# Reading an antibody interface on YyaB

An asparagine in a loop of YyaB, an uncharacterized protein from Bacillus subtilis, sits where the first and third heavy-chain CDR loops of an antibody Fv converge. Around it lie a helix with charged residues and strands that offer both an aspartate and a hydrophobic patch.

Target: MVYQTKRDVPVTLMIVFLILLIQADAIVPFVLGNMRVSGWIIFILLTLLNGLIIWSFIDLKYVLKEHHLIIKAGLIKHQIPYENIDKVVQKKKLWSGFRLIGSRHAITIYYQGGWGHAVISPQKSEEFIHKLKEKNSNIIIFTKSK

Starting Fv: VH: QVQLQESGPGLVKPSETLSLTCTVSGFSSSNANDHWVRQAPGKGLEWLGVIHSRGFTNYNTPFTSRLTISVDTSKNQFSLKLSSVTAADTAVYYCARHGPRLEDHWGQGTLVTVSS VL: EIVLTQSPDFQSVTPKEKVTITCRASQSVYKNLHWYQQKPDQSPKLLIKHATTSVSGIPSRFSGSGSGTDFTLTINSLEAEDAATYYCQQDFDQNWTFGQGTKLEIK

Structure prediction before any mutation:
Amino acid sequence: MVYQTKRDVPVTLMIVFLILLIQADAIVPFVLGNMRVSGWIIFILLTLLNGLIIWSFIDLKYVLKEHHLIIKAGLIKHQIPYENIDKVVQKKKLWSGFRLIGSRHAITIYYQGGWGHAVISPQKSEEFIHKLKEKNSNIIIFTKSK
Amino acid sequence: QVQLQESGPGLVKPSETLSLTCTVSGFSSSNANDHWVRQAPGKGLEWLGVIHSRGFTNYNTPFTSRLTISVDTSKNQFSLKLSSVTAADTAVYYCARHGPRLEDHWGQGTLVTVSS
Amino acid sequence: EIVLTQSPDFQSVTPKEKVTITCRASQSVYKNLHWYQQKPDQSPKLLIKHATTSVSGIPSRFSGSGSGTDFTLTINSLEAEDAATYYCQQDFDQNWTFGQGTKLEIK
């Protein structure tokens, strides 16, 4: 079962701004007249980084497999077994942890291992949470930030 | 066979702390959640709270200031402490263990009466 | 807080008849609603999980239906041993909630 990410204008604008900032940094050596091999290497690496960011943002989705949740964004494929999920918080301030969101309206999944929690923004978040509960009924759902 | 048995005093004085222990025997899942539920005489079921196998808890809102649920994994037991009890806390108290697919196991219940 | 309201509170029923018990949630719980049976002086027993799924060992005459806010437990051919109190229970949010219960008696 595949859940697409919510997308909102503020998060999208933040990503576009980040991409523009990185690309502007990539051309700074050339504006200063530095045309050496090191300037070209930096430009290529930063442009590749932008490409990966764009791919990750466009490819962002959440896949419910038989035994684990997959958070997929471009090259990123993070797997969380349902048995390791302890609780889900439906409204969470975005401070730390593993984050792959397309919208400020996100849920936080707390689990054993790895980063300890993941912040995601699936479409139909209540249905998504219901499907998680079907896979592991011991997951505790919190409707307020904890 | 998973079996649960509640134990503790059947009579508690008002303003004191109600303390119950649930002993689990038989096969035990590491992913089980342990619950306390009570039922006043002639009334319906009331959920008190849960403790996860890794020790974090969630309590029903009216009880958050009075209720403590804990686990002793060495004795395969979990316990309930409800402070500042009144006659309204007189009930049959059940312990329950639920697995990830709602594998349902309940104790037989113990009546606790709050009376002076 | 999600409130579950059962209907009816009490029902006296002739054996072998069909019995329907309803449960209404104050907000959507999707399929995170479960049905319990409690016979006198016994612990509650899970009958139906996730609104529609029968628990192993439960007679086929028990069935559940519904999703969202409106749920139904159906007993297709009532037997004398089915005299009990029935509860719906939700676990969609952080608190479990039980309905007030429906007592079934045999005429």

All structures and effects described here are computed predictions, and no binding was measured. HC and LC mark the antibody's heavy and light chains, each numbered sequentially, and residues without a prefix belong to YyaB. Each design is compared with the parent sequence, the best one up to that point.

## The S137–N138 loop

What does HC N31Y + HC H98L + LC D91Y do, given that both HC residues hydrogen-bond to N138 through their backbones and LC D91 forms a salt bridge with K133?

Predicted affinity is lower, and the complex cannot be placed reliably. Losing the charge opposite K133 is a plausible cause, though no mutation is tested alone.

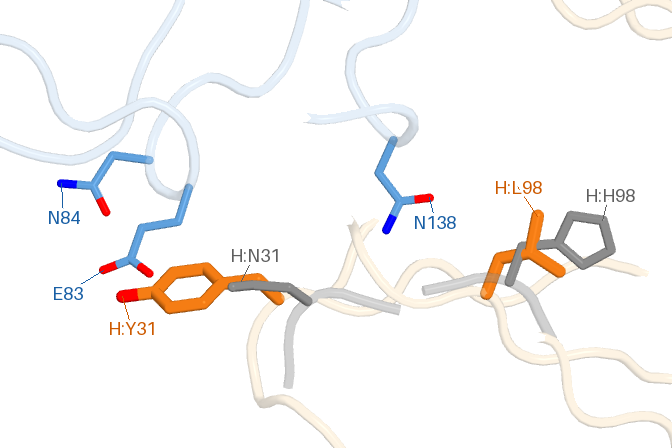
HC N31Y + HC H98L near E83, N84 and N138, with old side chains gray, new ones orange and target residues blue. Throughout, dashed lines are the polar contacts of just the one model drawn; a bond that most other predictions lack is treated as absent in the text.

HC N33 hydrogen-bonds to the N138 backbone, the HC G99 backbone bonds to S137, and LC F92 rests against E126. How does HC N33F + HC G99H + LC F92I fare?

It is a far poorer predicted binder, with no dependable structure to inspect. Rings in place of asparagine and glycine may crowd the target loop.

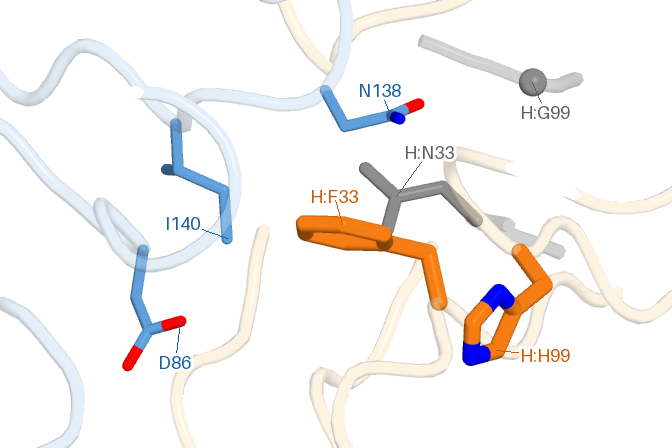
HC N33F + HC G99H, shown with D86, N138 and I140.

What follows from HC P100I + HC R101P + LC Q94R? HC P100 touches N136 and bonds to S137, which HC R101 only grazes, while LC Q94 pairs backbones with I141 and touches F142.

Predicted binding is sharply reduced, and the binding geometry is uncertain. Proline restricts the backbone, so shifting it by one position could distort the loop that meets S137.

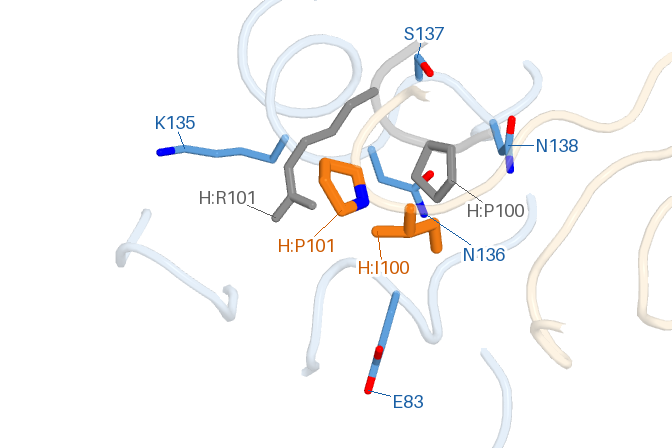
HC P100I + HC R101P beside E83 and the K135–N138 stretch.

## D86 and the neighboring surface

HC R54 forms a salt bridge with D86, as LC D91 does with K133, and LC Q94 bonds to the I141 backbone. What happens with HC R54N + LC D91N + LC Q94R?

The combination is predicted to be harmful. Both salt bridges disappear, and LC R94 lies against I140 and F142 without the backbone bond. Neutral amides probably replace the charged partners poorly, although LC R94 may share the blame.

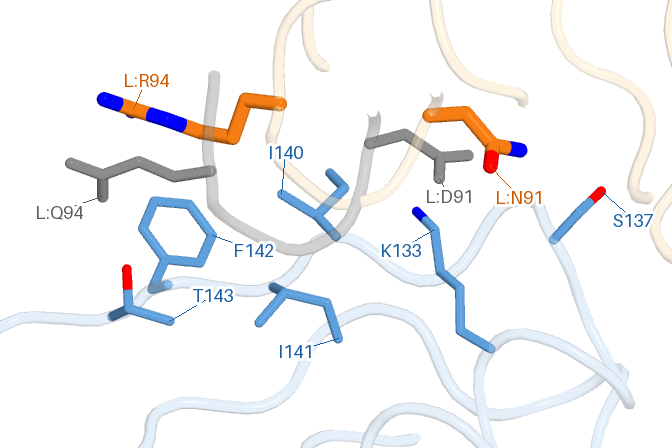
LC Q94R + LC D91N with K133, S137 and I140–T143.

How does HC F56K + HC T57D + HC L102Y compare, when HC F56 covers D86 and I140, HC T57 has no lasting contact, and HC L102 touches and bonds to S137?

Predicted binding is essentially unchanged. HC K56 sits near the like-charged K87, HC Y102 hardly reaches S137, and the K133 salt bridge is lost. New contacts elsewhere, including a bond from HC N31 to E83, may compensate.

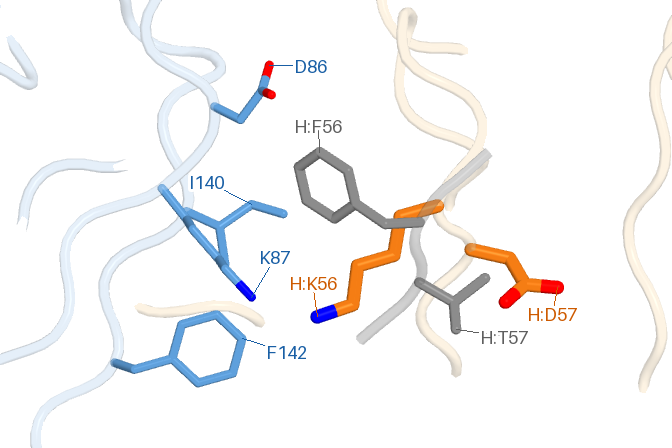
HC F56K + HC T57D alongside D86, K87, I140 and F142.

HC H52 skims D86 and N138, HC P100 meets N136 and S137, and LC Y30 lies against E126, E127 and H130. What is the effect of HC H52N + HC P100M + LC Y30G?

Predicted affinity is higher, and this design becomes the parent sequence. HC N52 hydrogen-bonds to D86, while HC M100 keeps the S137 backbone bonds and reaches beyond N136 to Y82 and E83. The compact amide and long, flexible methionine seem to outweigh the contacts that LC G30 gives up, though their shares cannot be separated.

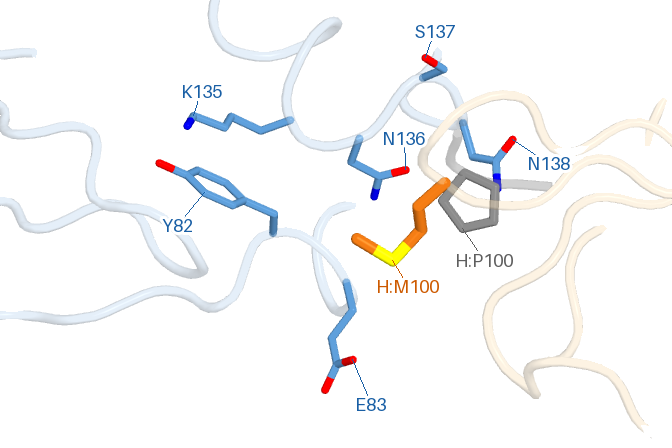
HC P100M with Y82, E83 and K135–N138.

## The I140–F142 strand and its surroundings

In the new parent sequence, HC F56 touches K87, I140 and F142, LC D93 brushes I141, and LC Q94 meets I141 and F142. Where does HC F56W + LC D93I + LC Q94F lead?

These mutations are predicted to be harmless but bring no gain. HC W56 trades the hydrophobic patch for a hydrogen bond to D86, and LC I93 contacts I141 and T143. LC F94 keeps the backbone bond but leaves F142, so gains and losses may cancel.

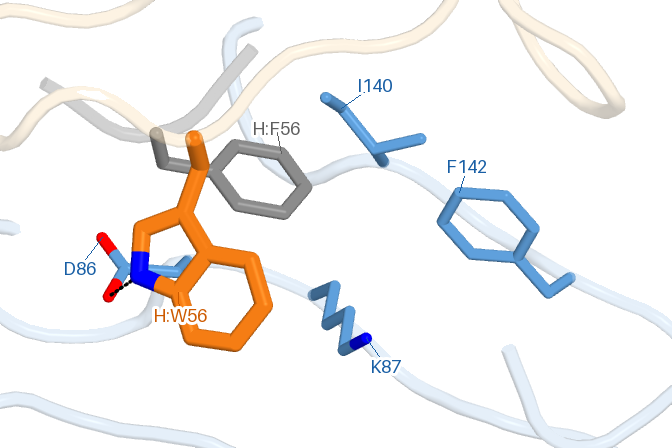
HC F56W among D86, K87, I140 and F142.

What about HC R54M + HC N58V + LC Q94M? HC R54 engages D86, Q112 and the E83 backbone, HC N58 touches I140, and LC Q94 lies along I141 and F142.

This is a poorer predicted binder. HC V58 and LC M94 preserve their predecessors' contacts, whereas HC M54 retains only Q112, and HC N52 also loses D86. The likeliest cause is that methionine lacks arginine's charge and hydrogen-bond donors.

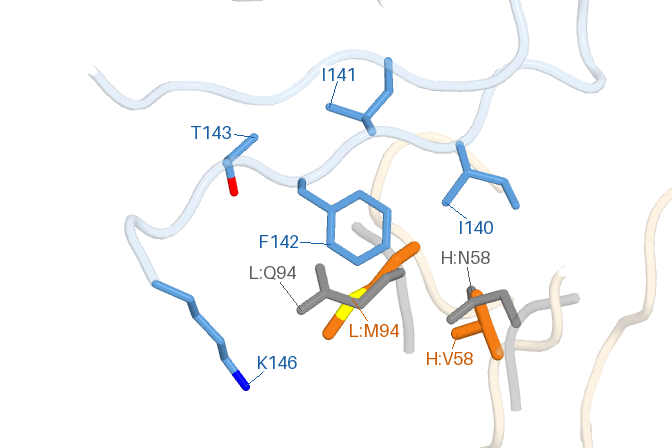
LC Q94M + HC N58V with I140–T143 and K146.

HC N58 touches I140, the HC H98 backbone bonds to N138, and LC W96 makes no consistent contact. Does HC N58A + HC H98Q + LC W96L alter the prediction?

Predicted affinity stays about level. HC A58 scarcely reaches the strand, but HC Q98 keeps the N138 bond, which needs no particular side chain. The asparagine's contact with I140 may have been worth little.

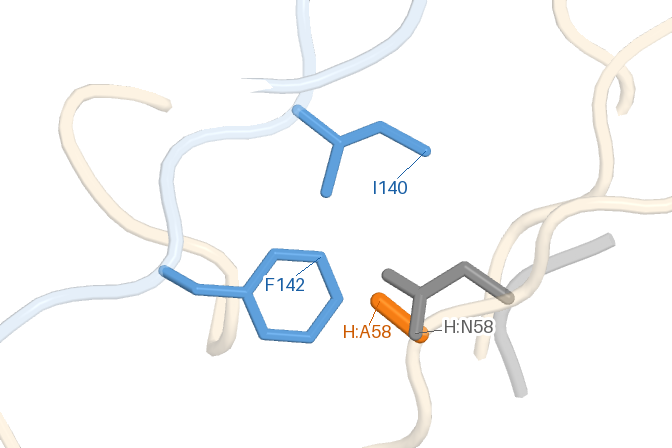
HC N58A opposite I140 and F142.

How does HC F56E + HC M100L + LC F92M turn out, given that HC F56 spans K87, I140 and F142, HC M100 meets Y82, E83, N136 and S137, and LC F92 grazes I141?

It is predicted to be very harmful, and no trustworthy arrangement emerges. Glutamate may be ill suited to a spot beside both hydrophobic residues and the negative D86.

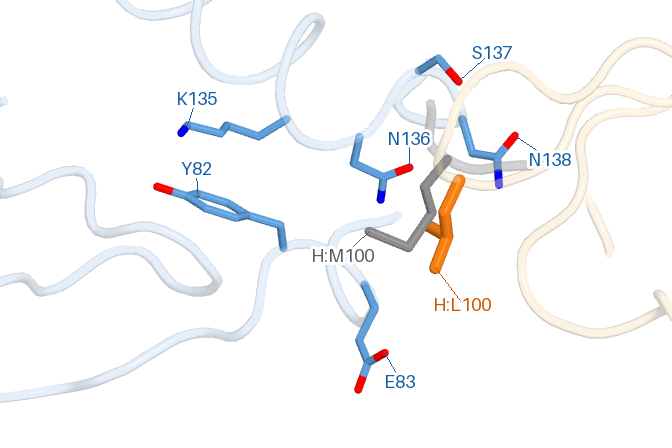
HC M100L near Y82, E83 and K135–N138.

What if that leucine has different company, in HC M100L + LC K31L + LC H50L? HC M100 starts with the same contacts, LC K31 touches H130, and LC H50 bonds to S137.

Predicted binding is about unchanged. HC L100 keeps all but the Y82 contact, both LC leucines touch H130, and LC L50 adds E134. Since HC L100 is tolerated here, the previous loss more likely involves HC F56E or LC F92M.

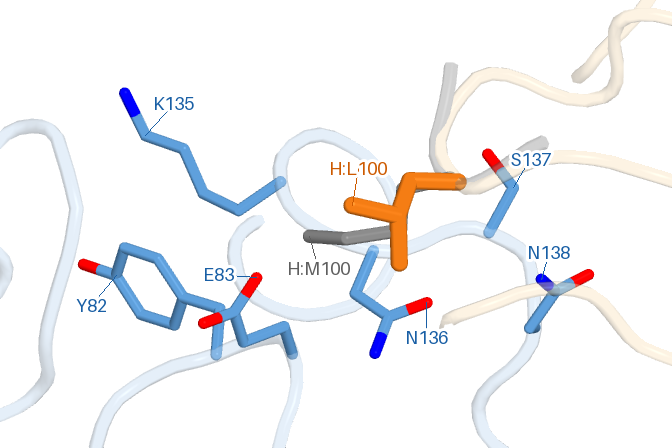
HC M100L in this design, with Y82, E83 and K135–N138.

## The surface around E83

HC N31 bonds to E83 and N138, HC N58 touches I140, and the HC H98 backbone bonds to N138. What results from HC N31K + HC N58I + HC H98Y?

Predicted binding is improved, and all three mutations enter the parent sequence. HC K31 lies against E83 and bonds to Q112, HC I58 covers both I140 and F142, and HC Y98 keeps the backbone bond. A branched hydrocarbon on a hydrophobic patch is an attractive explanation, though it is not isolated.

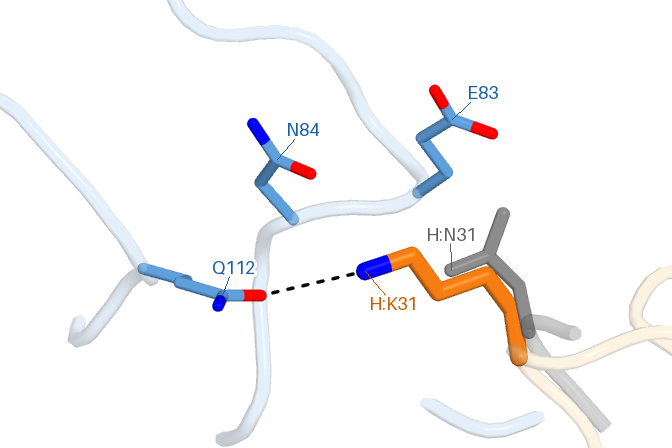
HC N31K next to E83, N84 and Q112.

With HC K31 meeting E83, Q112 and N138, LC K31 just brushing H130, and LC Q94 on I141 and F142, what does HC K31N + LC K31S + LC Q94S do?

The set is predicted to be harmless, with no advantage. HC N31 bonds to the E83 backbone, LC S31 to E134, and LC S94 to the I141 backbone. This suggests that HC K31 is not essential to the preceding gain.

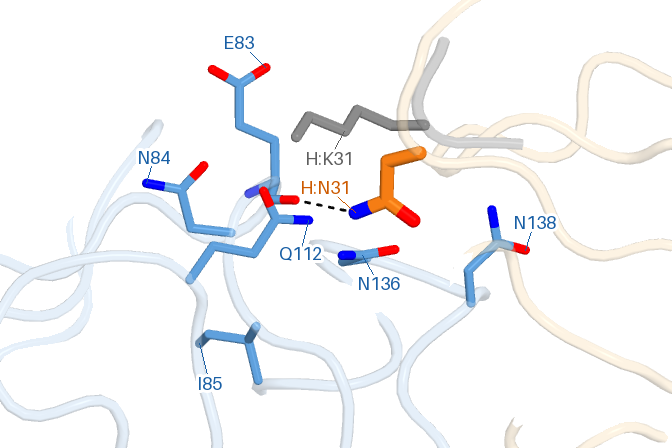
HC K31N with E83–I85, Q112, N136 and N138.

How does HC K31N + HC A32Y + HC L102R compare? HC K31 has the contacts just described, HC A32 skims N138, and HC L102 rests on S137.

It is a slightly better predicted binder and becomes the parent sequence. HC N31 bonds to N138, and both it and HC R54 bond to the E83 backbone, which may account for the small gain. HC Y32 and HC R102 touch what their predecessors did, so contacts reveal no role for them.

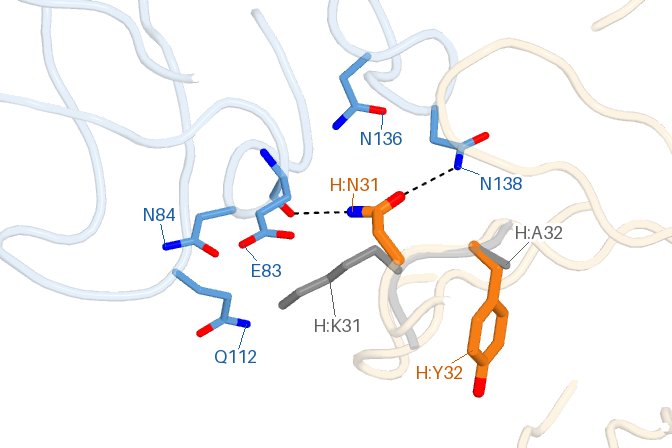
HC K31N + HC A32Y around E83, N84, Q112, N136 and N138.

## Across the loop and strands

HC N52 bonds to D86, HC M100 meets E83, N136 and S137, and LC Q27 has no stable partner. What comes of HC N52V + HC M100Q + LC Q27E?

Predicted affinity is lower, even though LC E27 gains a salt bridge with K144. HC V52 cannot hydrogen-bond to D86 through its side chain, and HC Q100 keeps methionine's contacts with a more polar group. Either could be responsible.

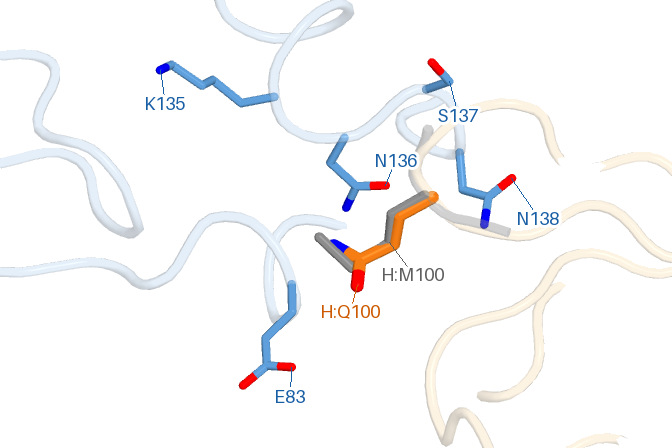
HC M100Q beside E83 and K135–N138.

What is predicted for HC N31H + HC N33Y + LC H50Y? Both asparagines bond to N138, HC N31 also bonds to E83, and LC H50 lightly touches H130, K133 and S137.

Predicted binding is greatly reduced. HC Y33 bonds to N136 and LC Y50 to the K133 backbone, but HC positions 31, 33 and 98 all lose their bonds to N138. Together with the earlier HC N33F design, this suggests that a ring at HC 33 disrupts the fit.

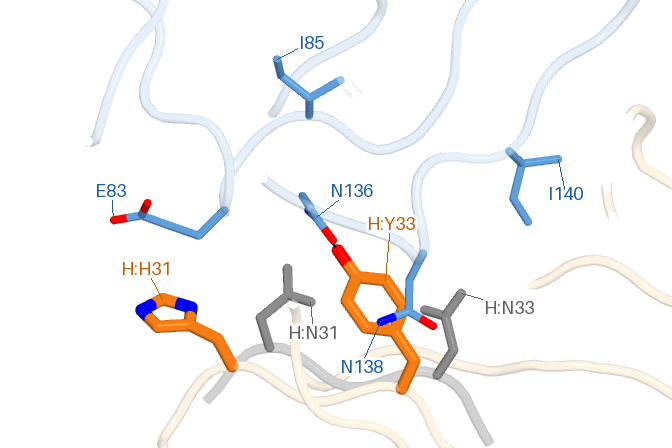
HC N33Y + HC N31H with E83, I85, N136, N138 and I140.

HC N33 holds the N138 backbone, HC R54 engages E83, N84, D86 and Q112, and LC D93 grazes I141 and T143. How does HC N33S + HC R54N + LC D93I fare?

The design is a poorer predicted binder. HC S33 bonds to N138, HC N54 bonds to D86, and LC I93 touches T143, but the D86 salt bridge is gone. Every design that replaces HC R54 loses ground, which points to its charge and reach.

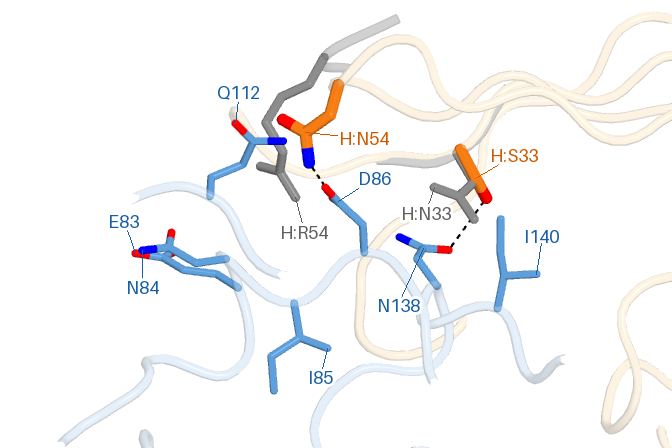
HC R54N + HC N33S near E83–D86, Q112, N138 and I140.

What happens with HC I58A + HC Y98T + HC R102F, when HC I58 covers I140 and F142, the HC Y98 backbone bonds to N138, and HC R102 touches S137?

These mutations are predicted to be harmful. HC T98 adds a bond to N138 and HC F102 stays on S137, but HC A58 hardly reaches the patch and HC F56 loses K87 and I140. Alanine may cost more here than before because it replaces a better-fitting isoleucine, though the other mutations could contribute.

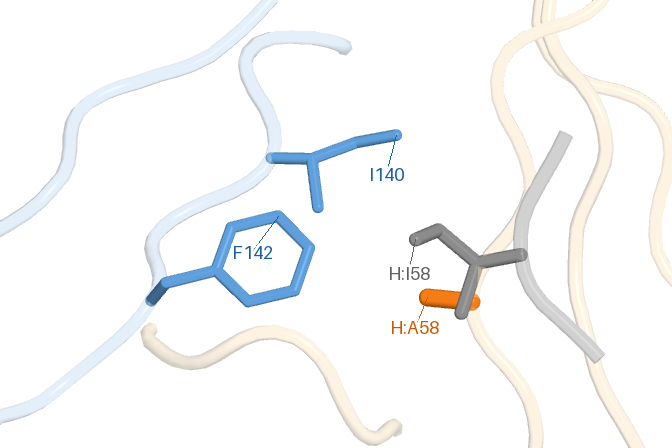
HC I58A facing I140 and F142.

HC N52 bonds to D86, HC I58 covers I140 and F142, and LC Q94 meets I141 and F142. What does HC N52S + HC I58V + LC Q94E change?

Predicted affinity is much the same, so the parent sequence stays. HC S52 loses D86, HC V58 keeps I140, and LC E94 preserves glutamine's contacts. The bond from HC N52 therefore appears dispensable, and its loss alone is unlikely to explain the HC N52V design.

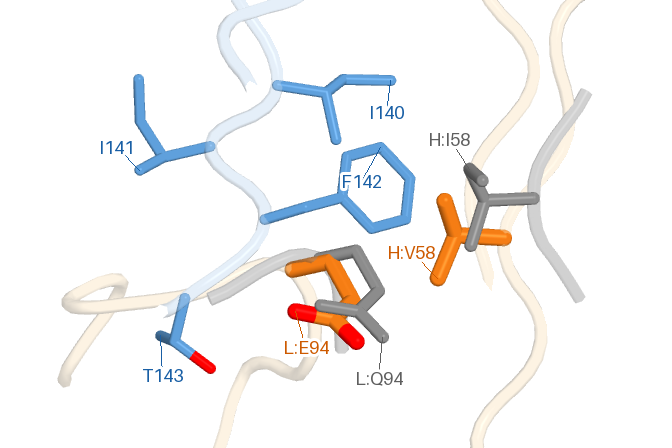
LC Q94E + HC I58V along I140–T143.

## The whole interface

The best design overall carries HC A32Y + HC H52N + HC N58I + HC H98Y + HC P100M + HC L102R + LC Y30G. It is a far better predicted binder than the start, with an interface modelled at moderate confidence.

Final Fv: VH: QVQLQESGPGLVKPSETLSLTCTVSGFSSSNYNDHWVRQAPGKGLEWLGVINSRGFTIYNTPFTSRLTISVDTSKNQFSLKLSSVTAADTAVYYCARYGMRREDHWGQGTLVTVSS VL: EIVLTQSPDFQSVTPKEKVTITCRASQSVGKNLHWYQQKPDQSPKLLIKHATTSVSGIPSRFSGSGSGTDFTLTINSLEAEDAATYYCQQDFDQNWTFGQGTKLEIK

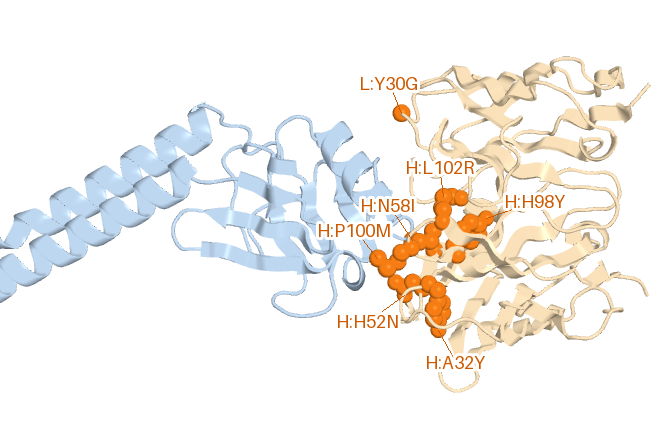
The final complex, with YyaB pale blue, the antibody pale orange and side chains that differ from the start as orange spheres.

Because mutations come in groups, preferences at single positions remain inferences. At the S137–N138 loop, the predictions favor a compact polar residue at HC 33, asparagine or lysine at HC 31, and backbone hydrogen bonds from HC 98–100. Glycine is retained at HC 99, and methionine or leucine at HC 100 lies against E83 and N136.

On the strands, the predictions favor arginine at HC 54 opposite D86, with an aromatic residue at HC 56 and a branched hydrophobic one at HC 58 near I140 and F142. LC D91 supplies a charged partner for K133, while LC 94 accepts varied side chains in designs that keep a bond to the I141 backbone.

The predictions argue against rings at HC 33, shifting the proline within HC CDR3, glutamate at HC 56, and neutral replacements for HC R54 or LC D91.